Computed single substitutions in a nanobody directed at an NB-ARC domain-containing protein

The target is an NB-ARC domain-containing protein from Oryza meridionalis, and the chain shown may be only one domain of it.

Target sequence: MPLHSLRSLHLGYCGSIPQLPERLGGLTALTEPSIWNCGGIKFLPESIQQLTNLLILDIAACPELKLWCTADENVMKLAHIKRKLSIRA

Starting nanobody, numbered sequentially along the chain: EVQLVESGGGVVQPGGSLRLSCAASGSDFSTNALAWYRQAPGKQRELVALITSRGRIKSADSVKGRFTISRVNAKDTVYLQMNSLRPEDTALYYCYMLEKGTDSIDFYWGQGTLVTVSS

Folding the sequences together gives this model.
Amino acid sequence: MPLHSLRSLHLGYCGSIPQLPERLGGLTALTEPSIWNCGGIKFLPESIQQLTNLLILDIAACPELKLWCTADENVMKLAHIKRKLSIRA
Amino acid sequence: EVQLVESGGGVVQPGGSLRLSCAASGSDFSTNALAWYRQAPGKQRELVALITSRGRIKSADSVKGRFTISRVNAKDTVYLQMNSLRPEDTALYYCYMLEKGTDSIDFYWGQGTLVTVSS
């Protein structure tokens, strides 16, 4: 399965996962990934900046990641998103 | 409705200067991050410079020392001062705004202003 052609990635109920891998940046075709109810994830990997096709990044029920995404020092790492970062409680 | 209107593009000789302006409306400008992106023919759109609401700046290595981003919140305007222009700076320059909300960050693009650097 050629993962680099993957356009969507949906992660849900991932409470035990402490972080997303840096190899996430290899999924360069991603446009609308979502992360839901993954309370253990505190930040996005630096390789997120390689995902230049992102239109929408949907994050819900991830309180630590929400805090990280809204901090001024991290907003620069998300400026490549073309339309929307949804960060719902 | 959020609108971003760029101006200041044009034709200039190598070594010359231009100042781009982007006027924003429809949002609380002082809380948003602003940026300039550019896209040359046949290339991907790339970040040129970004300024956060608190004034932190990030610039592409290719323009450091030559281009300066600034913002004037009282005018709802972000600027790009471009000095020592080179032919490789020729591109369509886009204003970009990152708007923080309670449950989202929304991203807005202007229509672009063309900068041509030619002898």

Every structure and every outcome described here is the output of a structure prediction model, and none has been tested at the bench.

The first candidate carries p.Asp103Glu, in CDR3 of the binder. In the starting design, Asp103 forms a salt bridge with target Lys66 and a backbone-to-backbone hydrogen bond with target Ile87. Carrying p.Asp103Glu, the binder is predicted to bind about like the best design so far, which is still the starting design, and Asp103 is retained. Glu103 keeps the backbone bond to Ile87, but its salt bridge to Lys66 is absent from the model, as are a few contacts made elsewhere by binder Tyr37, Thr52 and Arg54. Glutamate preserves the negative charge near Lys66, which may be why the change costs little.

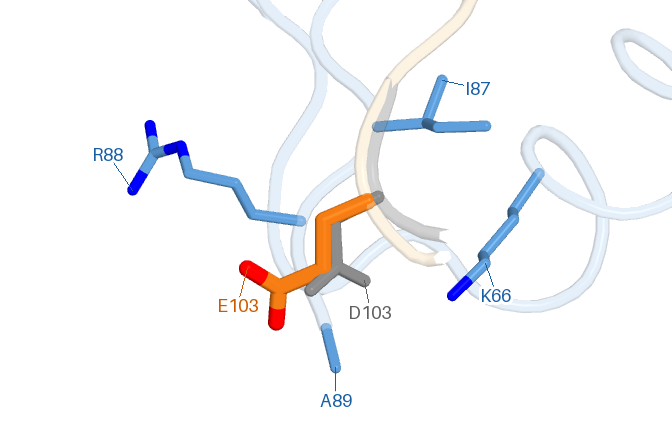
Close-up of p.Asp103Glu, with the old side chain in gray, the new one in orange and target residues Lys66, Ile87, Arg88 and Ala89 in blue. Only one of the repeated predictions is pictured each time, with dashes for its possible hydrogen bonds; only those that persist from model to model count as bonds in the text.

The second candidate carries p.Ser104Ile, at the next CDR3 position. Ser104 is a small polar residue resting against target Lys84. The p.Ser104Ile substitution is predicted to hurt binding relative to the best design so far, so serine stays. The model does not place Ile104 with confidence, so its contacts cannot be read. A plausible reason is that a bulkier, greasy side chain is a poor neighbor for a charged lysine.

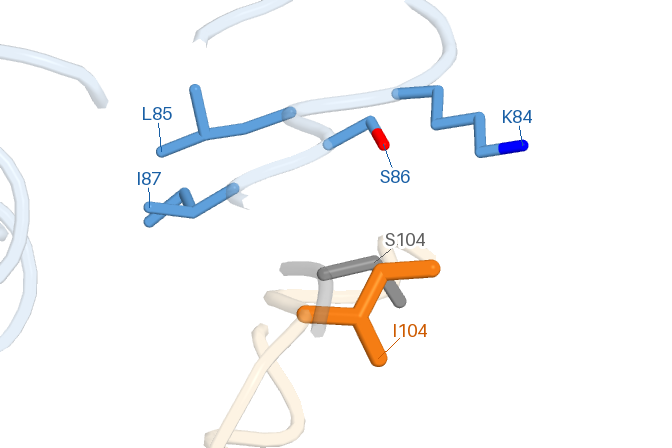
Close-up of p.Ser104Ile, with target residues Lys84, Leu85, Ser86 and Ile87.

The third candidate carries p.Thr102Ser, also in CDR3. Thr102 lies at the margin of the interface, with only marginal contact to target Lys66 and Ile87. The p.Thr102Ser form of the binder is predicted to grip the target about as tightly as the best design so far, and threonine is kept. Ser102 gains a hydrogen bond from its own backbone to Lys66. The substitution removes one methyl group from a side chain that had little to do at the interface, which probably explains the small effect.

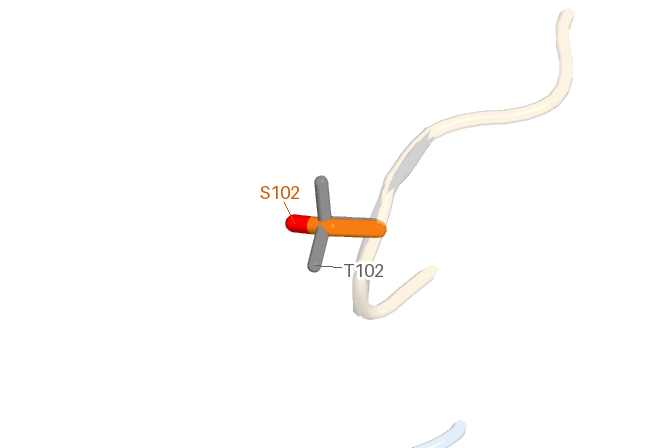
Close-up of p.Thr102Ser, with no target residue close enough to be drawn.

The fourth candidate carries p.Lys100Glu. In the best design so far, the side chain of this CDR3 lysine hydrogen-bonds to the backbone of target Thr70 and forms a salt bridge with target Asp72. Predicted engagement of the target by the p.Lys100Glu variant wanes, and Lys100 remains in place. The new side chain has no confident position in the model. The likely problem is charge: glutamate puts a negative group where a positive one had faced the acidic Asp72.

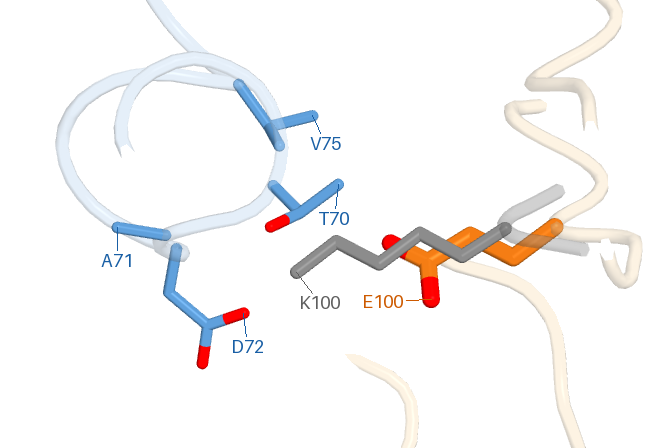
Close-up of p.Lys100Glu, with target residues Thr70, Ala71, Asp72 and Val75.

The fifth candidate carries p.Asp106Phe, toward the end of CDR3. Asp106 lies against target Lys84, an acidic residue beside a basic one. The takeaway for p.Asp106Phe is that predicted binding deteriorates against the best design so far, and aspartate is retained. Where Phe106 settles is uncertain, so no replacement contact can be described. Phenylalanine gives up the negative charge that suits a lysine neighbor, which is a likely part of the loss.

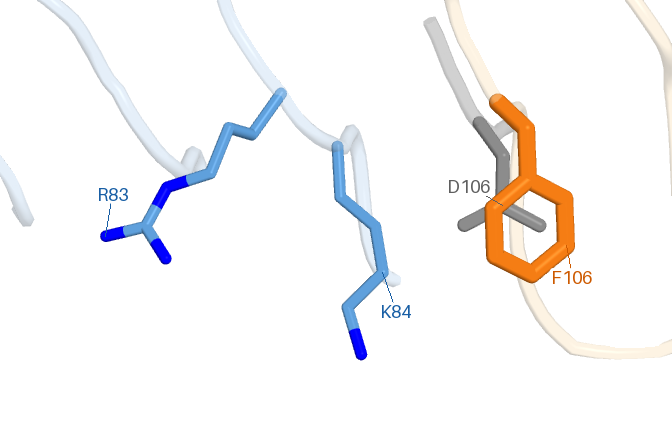
Close-up of p.Asp106Phe, with target residues Arg83 and Lys84.

The sixth candidate carries p.Ile105Leu. In CDR3 of the best design so far, Ile105 shares a backbone-to-backbone hydrogen bond with target Leu85, and its side chain nestles against target Leu85 and Ile87. The p.Ile105Leu substitution likely disfavors complex formation, according to the prediction, and isoleucine stays. The model gives no reliable placement for Leu105. The two side chains match in size and hydrophobicity and differ in where they branch, so the shape of the side chain may matter here.

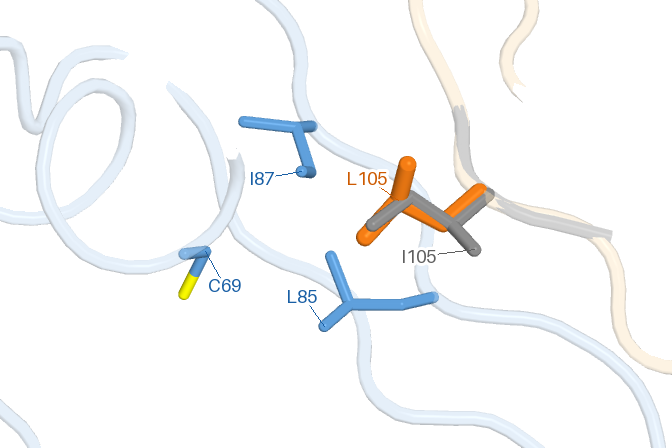
Close-up of p.Ile105Leu, with target residues Cys69, Leu85 and Ile87.

The seventh candidate returns to position 106 with p.Asp106Tyr, again replacing the aspartate that lies against target Lys84. Carrying p.Asp106Tyr, the binder is predicted to bind far worse than the best design so far, and Asp106 is kept. Tyr106 cannot be placed with confidence either. Like phenylalanine, tyrosine is large, aromatic and without the acidic charge, and its hydroxyl group does not rescue the predicted binding.

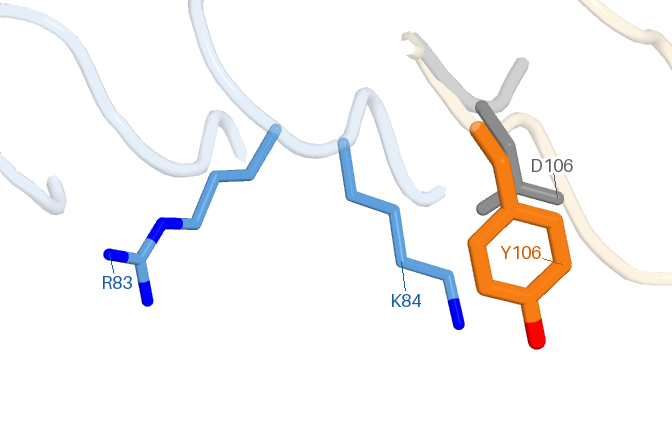
Close-up of p.Asp106Tyr, with the variant laid onto the earlier design's pose and target residues Arg83 and Lys84 shown.

The eighth candidate carries p.Tyr96Ile, near the start of CDR3. The side chain of Tyr96 hydrogen-bonds to the backbone of target Ala79 and Ile81 and also rests on Ala79. The p.Tyr96Ile substitution is predicted to help binding relative to the best design so far, and Ile96 is carried forward into every later candidate. The contacts do not explain this. Ile96 makes no lasting contact with the target, and individual contacts from binder Leu98, Ile105 and Phe107 also drop out of the model.

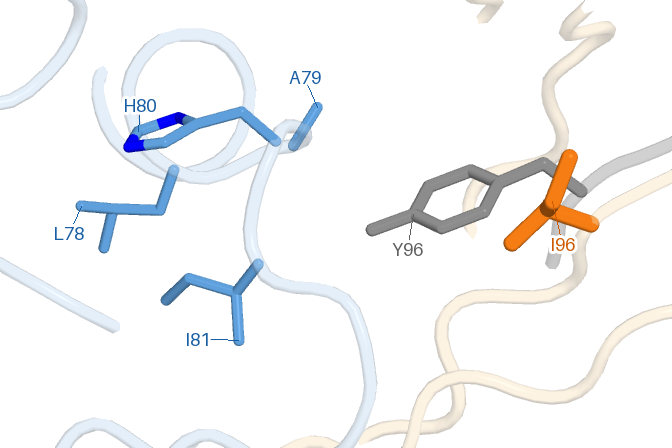
Close-up of p.Tyr96Ile, with target residues Leu78, Ala79, His80 and Ile81.

The ninth candidate carries p.Asp103Ile. In the new best design, Asp103 keeps its salt bridge to target Lys66 and its backbone bond to target Ile87, and it also touches target Arg88. The p.Asp103Ile form of the binder is predicted to grip the target less tightly than the best design so far, so aspartate stays. Ile103 retains only the backbone bond. Binder Tyr37 and Phe107 pick up some extra packing, while Arg56 loses its contact with target Met76. An uncharged side chain cannot pair with Lys66, which likely outweighs those gains.

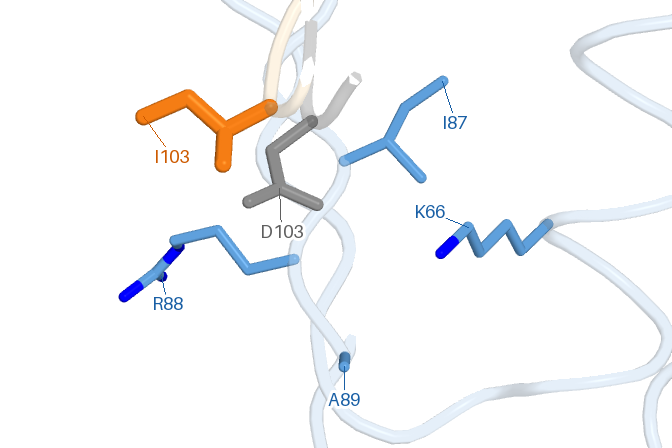
Close-up of p.Asp103Ile, with target residues Lys66, Ile87, Arg88 and Ala89.

The tenth candidate carries p.Phe107Thr, at the end of CDR3. Phe107 spreads over target Ala79, Ile81, Arg83 and Lys84 and shares a backbone-to-backbone hydrogen bond with Arg83. Predicted engagement of the target by the p.Phe107Thr variant intensifies compared with the best design so far, and Thr107 is carried forward alongside Ile96. The backbone bond to Arg83 survives. The threonine side chain hydrogen-bonds to the backbone of target Ile81 and lies against Lys82 and Arg83, while binder Thr52 gains a hydrogen bond to target Asp72. A likely reason is that threonine offers a hydroxyl group, which phenylalanine lacks.

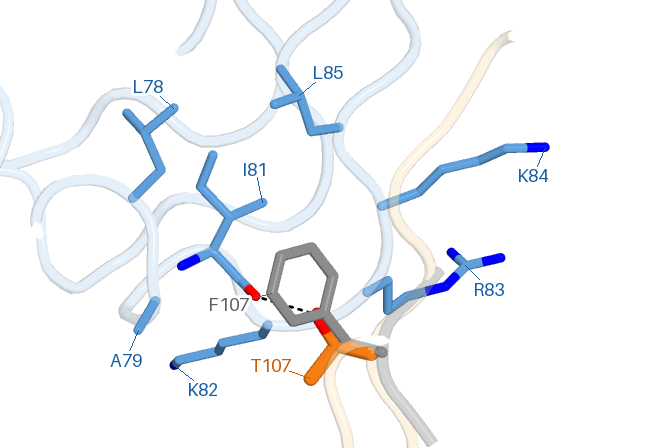
Close-up of p.Phe107Thr, with target residues Leu78, Ala79, Ile81, Lys82, Arg83, Lys84 and Leu85.

The eleventh candidate carries p.Thr107Tyr, replacing the threonine whose side chain bonds to the backbone of target Ile81 and touches Lys82 and Arg83. The takeaway for p.Thr107Tyr is that predicted binding holds about steady against the best design so far, and threonine is retained. Tyr107 hydrogen-bonds through its side chain to the backbone of target Leu78, covers Ala79, Ile81, Arg83 and Lys84, and keeps the backbone bond to Arg83. Both residues carry a hydroxyl group, and each finds a backbone partner on the target, which may be why they come out alike.

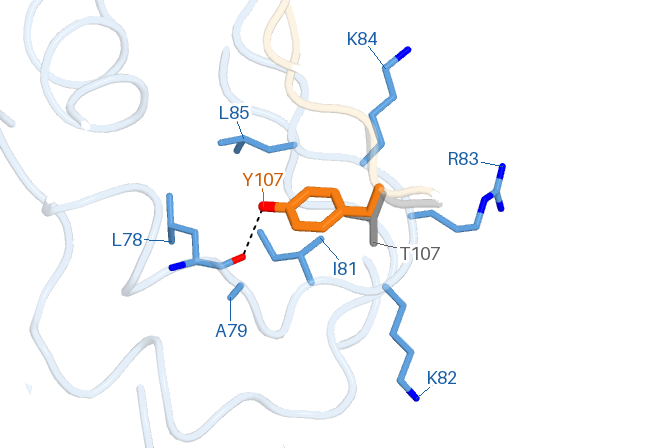
Close-up of p.Thr107Tyr, with target residues Leu78, Ala79, Ile81, Lys82, Arg83, Lys84 and Leu85.

The twelfth candidate carries p.Asp103Gly, at the position where aspartate pairs with target Lys66, touches Arg88 and shares a backbone bond with Ile87. The p.Asp103Gly substitution likely disfavors complex formation, and the predicted loss against the best design so far is large. Asp103 stays. Gly103 keeps the backbone bond to Ile87 and nothing else. That bond is evidently not enough in the model, and the missing acidic side chain is the probable cause.

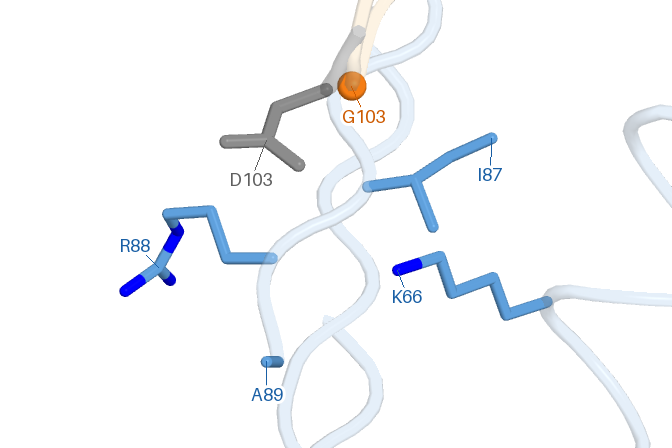
Close-up of p.Asp103Gly, with target residues Lys66, Ile87, Arg88 and Ala89.

The thirteenth candidate carries p.Leu98Tyr, in CDR3. In the best design so far, Leu98 simply rests against target Ala79. Carrying p.Leu98Tyr, the binder is predicted to bind far better than the best design so far, and Tyr98 is carried forward with Ile96 and Thr107. Tyr98 still lies against Ala79, and its side chain now also hydrogen-bonds to the backbone of that residue. In CDR2, Thr52 shifts its packing from target Met76 to Val75, and the backbone of Arg54 hydrogen-bonds to target Asp72. The added hydroxyl group, which lets a packing residue also form a hydrogen bond, is a reasonable explanation.

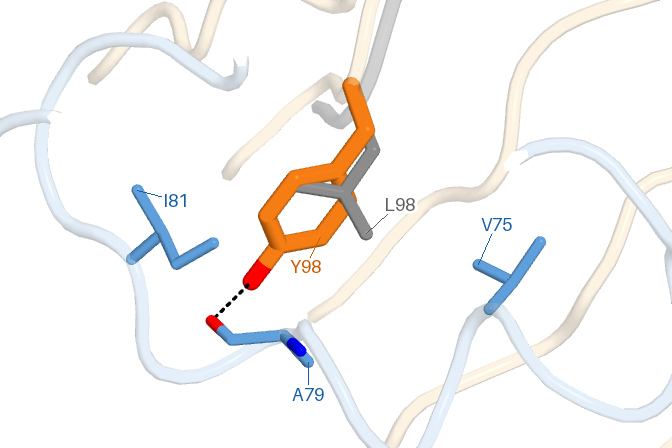
Close-up of p.Leu98Tyr, with target residues Val75, Ala79 and Ile81.

The fourteenth candidate carries p.Ser104Ile once more, now in a binder that also has Ile96, Tyr98 and Thr107. Ser104 again sits against target Lys84. The p.Ser104Ile substitution is predicted to hurt binding relative to the best design so far, and serine is kept. This time Ile104 is placed clearly, and it touches Lys84 just as serine does. The contact survives while the prediction worsens, so the nature of the side chain seems to matter more than touching: isoleucine is larger and nonpolar.

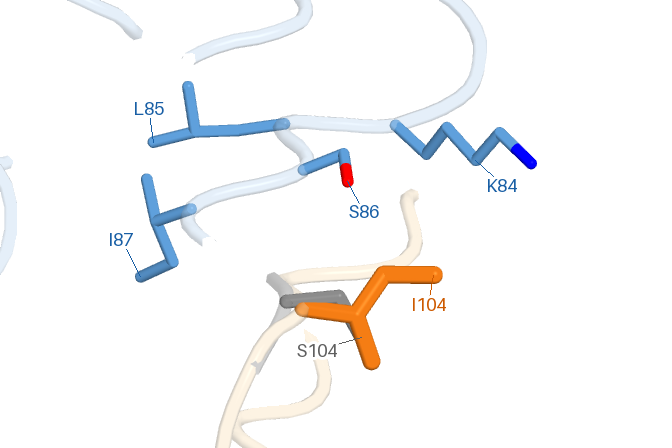
Close-up of p.Ser104Ile in the later design, with target residues Lys84, Leu85, Ser86 and Ile87.

The fifteenth candidate carries p.Thr107Phe, which restores the starting residue at this position within the improved binder. Thr107 bonds to the backbone of target Ile81 and touches Lys82 and Arg83. The p.Thr107Phe form of the binder is predicted to grip the target far less tightly than the best design so far, and threonine stays. Phe107 keeps the backbone bond to Arg83 and reaches six target residues, from Leu78 to Leu85, yet it loses the side-chain hydrogen bond. Contacts from binder Thr52 and Ser53 to target Asp72 and Val75 vanish too. Wider hydrophobic coverage apparently does not make up for the missing hydroxyl group.

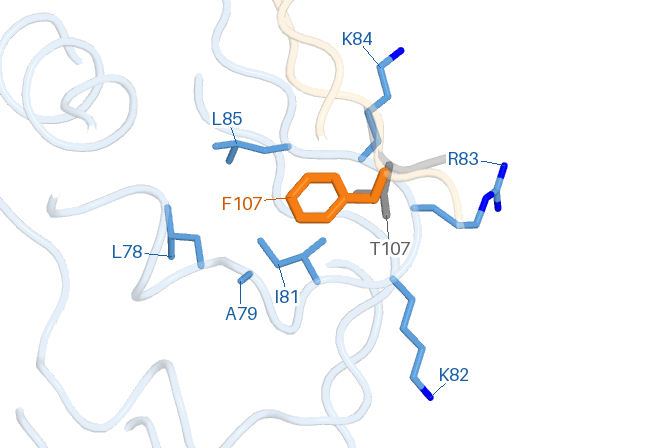
Close-up of p.Thr107Phe, with target residues Leu78, Ala79, Ile81, Lys82, Arg83, Lys84 and Leu85.

The sixteenth candidate carries p.Lys100Val. In the best design so far, the Lys100 side chain hydrogen-bonds to the backbone of target Thr70. Predicted engagement of the target by the p.Lys100Val variant wanes, and lysine is retained. Val100 holds no steady contact with the target. Binder Asp106 gains a salt bridge with target Lys84, but Thr52 loses its packing on Val75 and Asp103 its contact with Arg88. Valine has no polar group to replace the bond to Thr70, which is the likeliest reason for the decline.

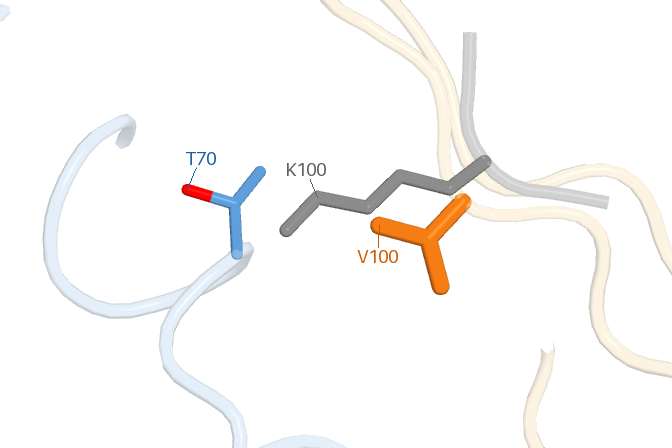
Close-up of p.Lys100Val, with target residue Thr70.

The seventeenth candidate carries p.Ser104Lys, replacing the serine that rests against target Lys84. The takeaway for p.Ser104Lys is that predicted binding deteriorates sharply against the best design so far, and Ser104 stays. Lys104 still touches Lys84, while binder Arg56 loses its packing on target Asp72. Two positive charges side by side probably repel each other.

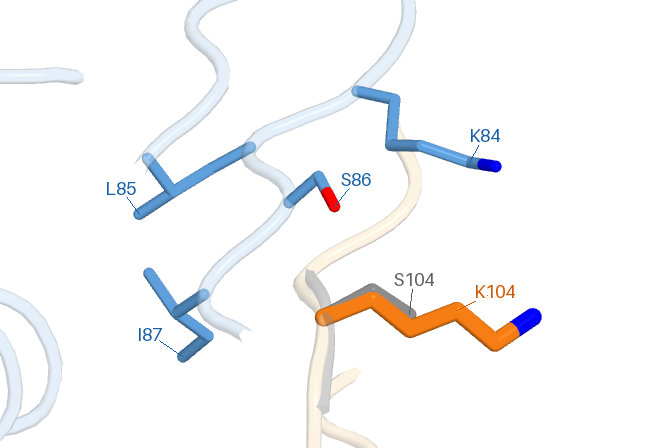
Close-up of p.Ser104Lys, with target residues Lys84, Leu85, Ser86 and Ile87.

The best design overall is therefore the one reached with the thirteenth candidate. It combines p.Tyr96Ile, p.Phe107Thr and p.Leu98Tyr, and it is predicted to bind far better than the starting nanobody.

Final binder sequence: EVQLVESGGGVVQPGGSLRLSCAASGSDFSTNALAWYRQAPGKQRELVALITSRGRIKSADSVKGRFTISRVNAKDTVYLQMNSLRPEDTALYYCIMYEKGTDSIDTYWGQGTLVTVSS

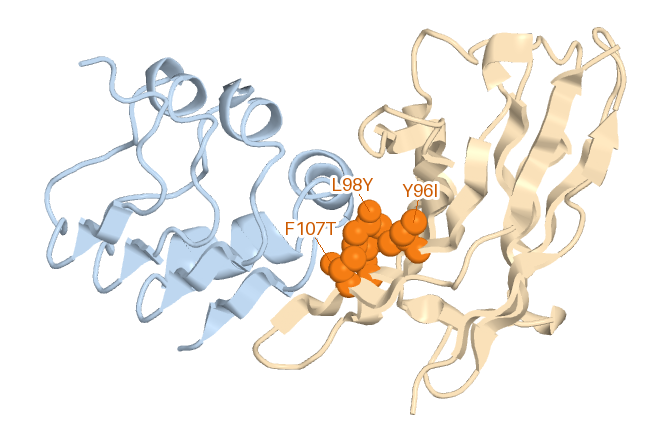
The whole final complex, with the target in pale blue, the binder in pale orange and the side chains that differ from the start as orange spheres.

Taken together, the predictions favor a binder whose CDR3 runs along the target's Lys82 to Arg88 stretch and matches its charges. Position 103 wants an acidic side chain near Lys66 and Arg88: glutamate is tolerated, while isoleucine and especially glycine are disfavored even though the backbone bond to Ile87 remains. Position 106 favors aspartate beside Lys84, and large aromatic residues are best avoided there. Position 104, also beside Lys84, favors small, polar serine over isoleucine, and lysine fares worst. Position 105 favors isoleucine against Leu85 and Ile87, although leucine is the only alternative tried. Position 100 favors lysine, which reaches the backbone of Thr70 near the acidic Asp72; neither a negative nor a nonpolar replacement holds up.

Around Ala79 and Ile81, the predictions favor side chains that can hydrogen-bond to the target's backbone. Tyrosine suits position 98, and threonine or tyrosine suits position 107, where phenylalanine is disfavored despite its broad contact. Position 96 is a caution against applying that rule everywhere, since isoleucine is preferred there over a hydrogen-bonding tyrosine for reasons the contacts do not reveal. Position 102 appears to matter little. In the final model, CDR2 residues Thr52, Ser53, Arg54 and Arg56 gather around Asp72, Leu50 and Lys58 lie against Met76, and framework residues Tyr37 and Trp109 bond to the backbone of Ala79 and Lys82. None of these was varied, so their importance is inferred from the model alone.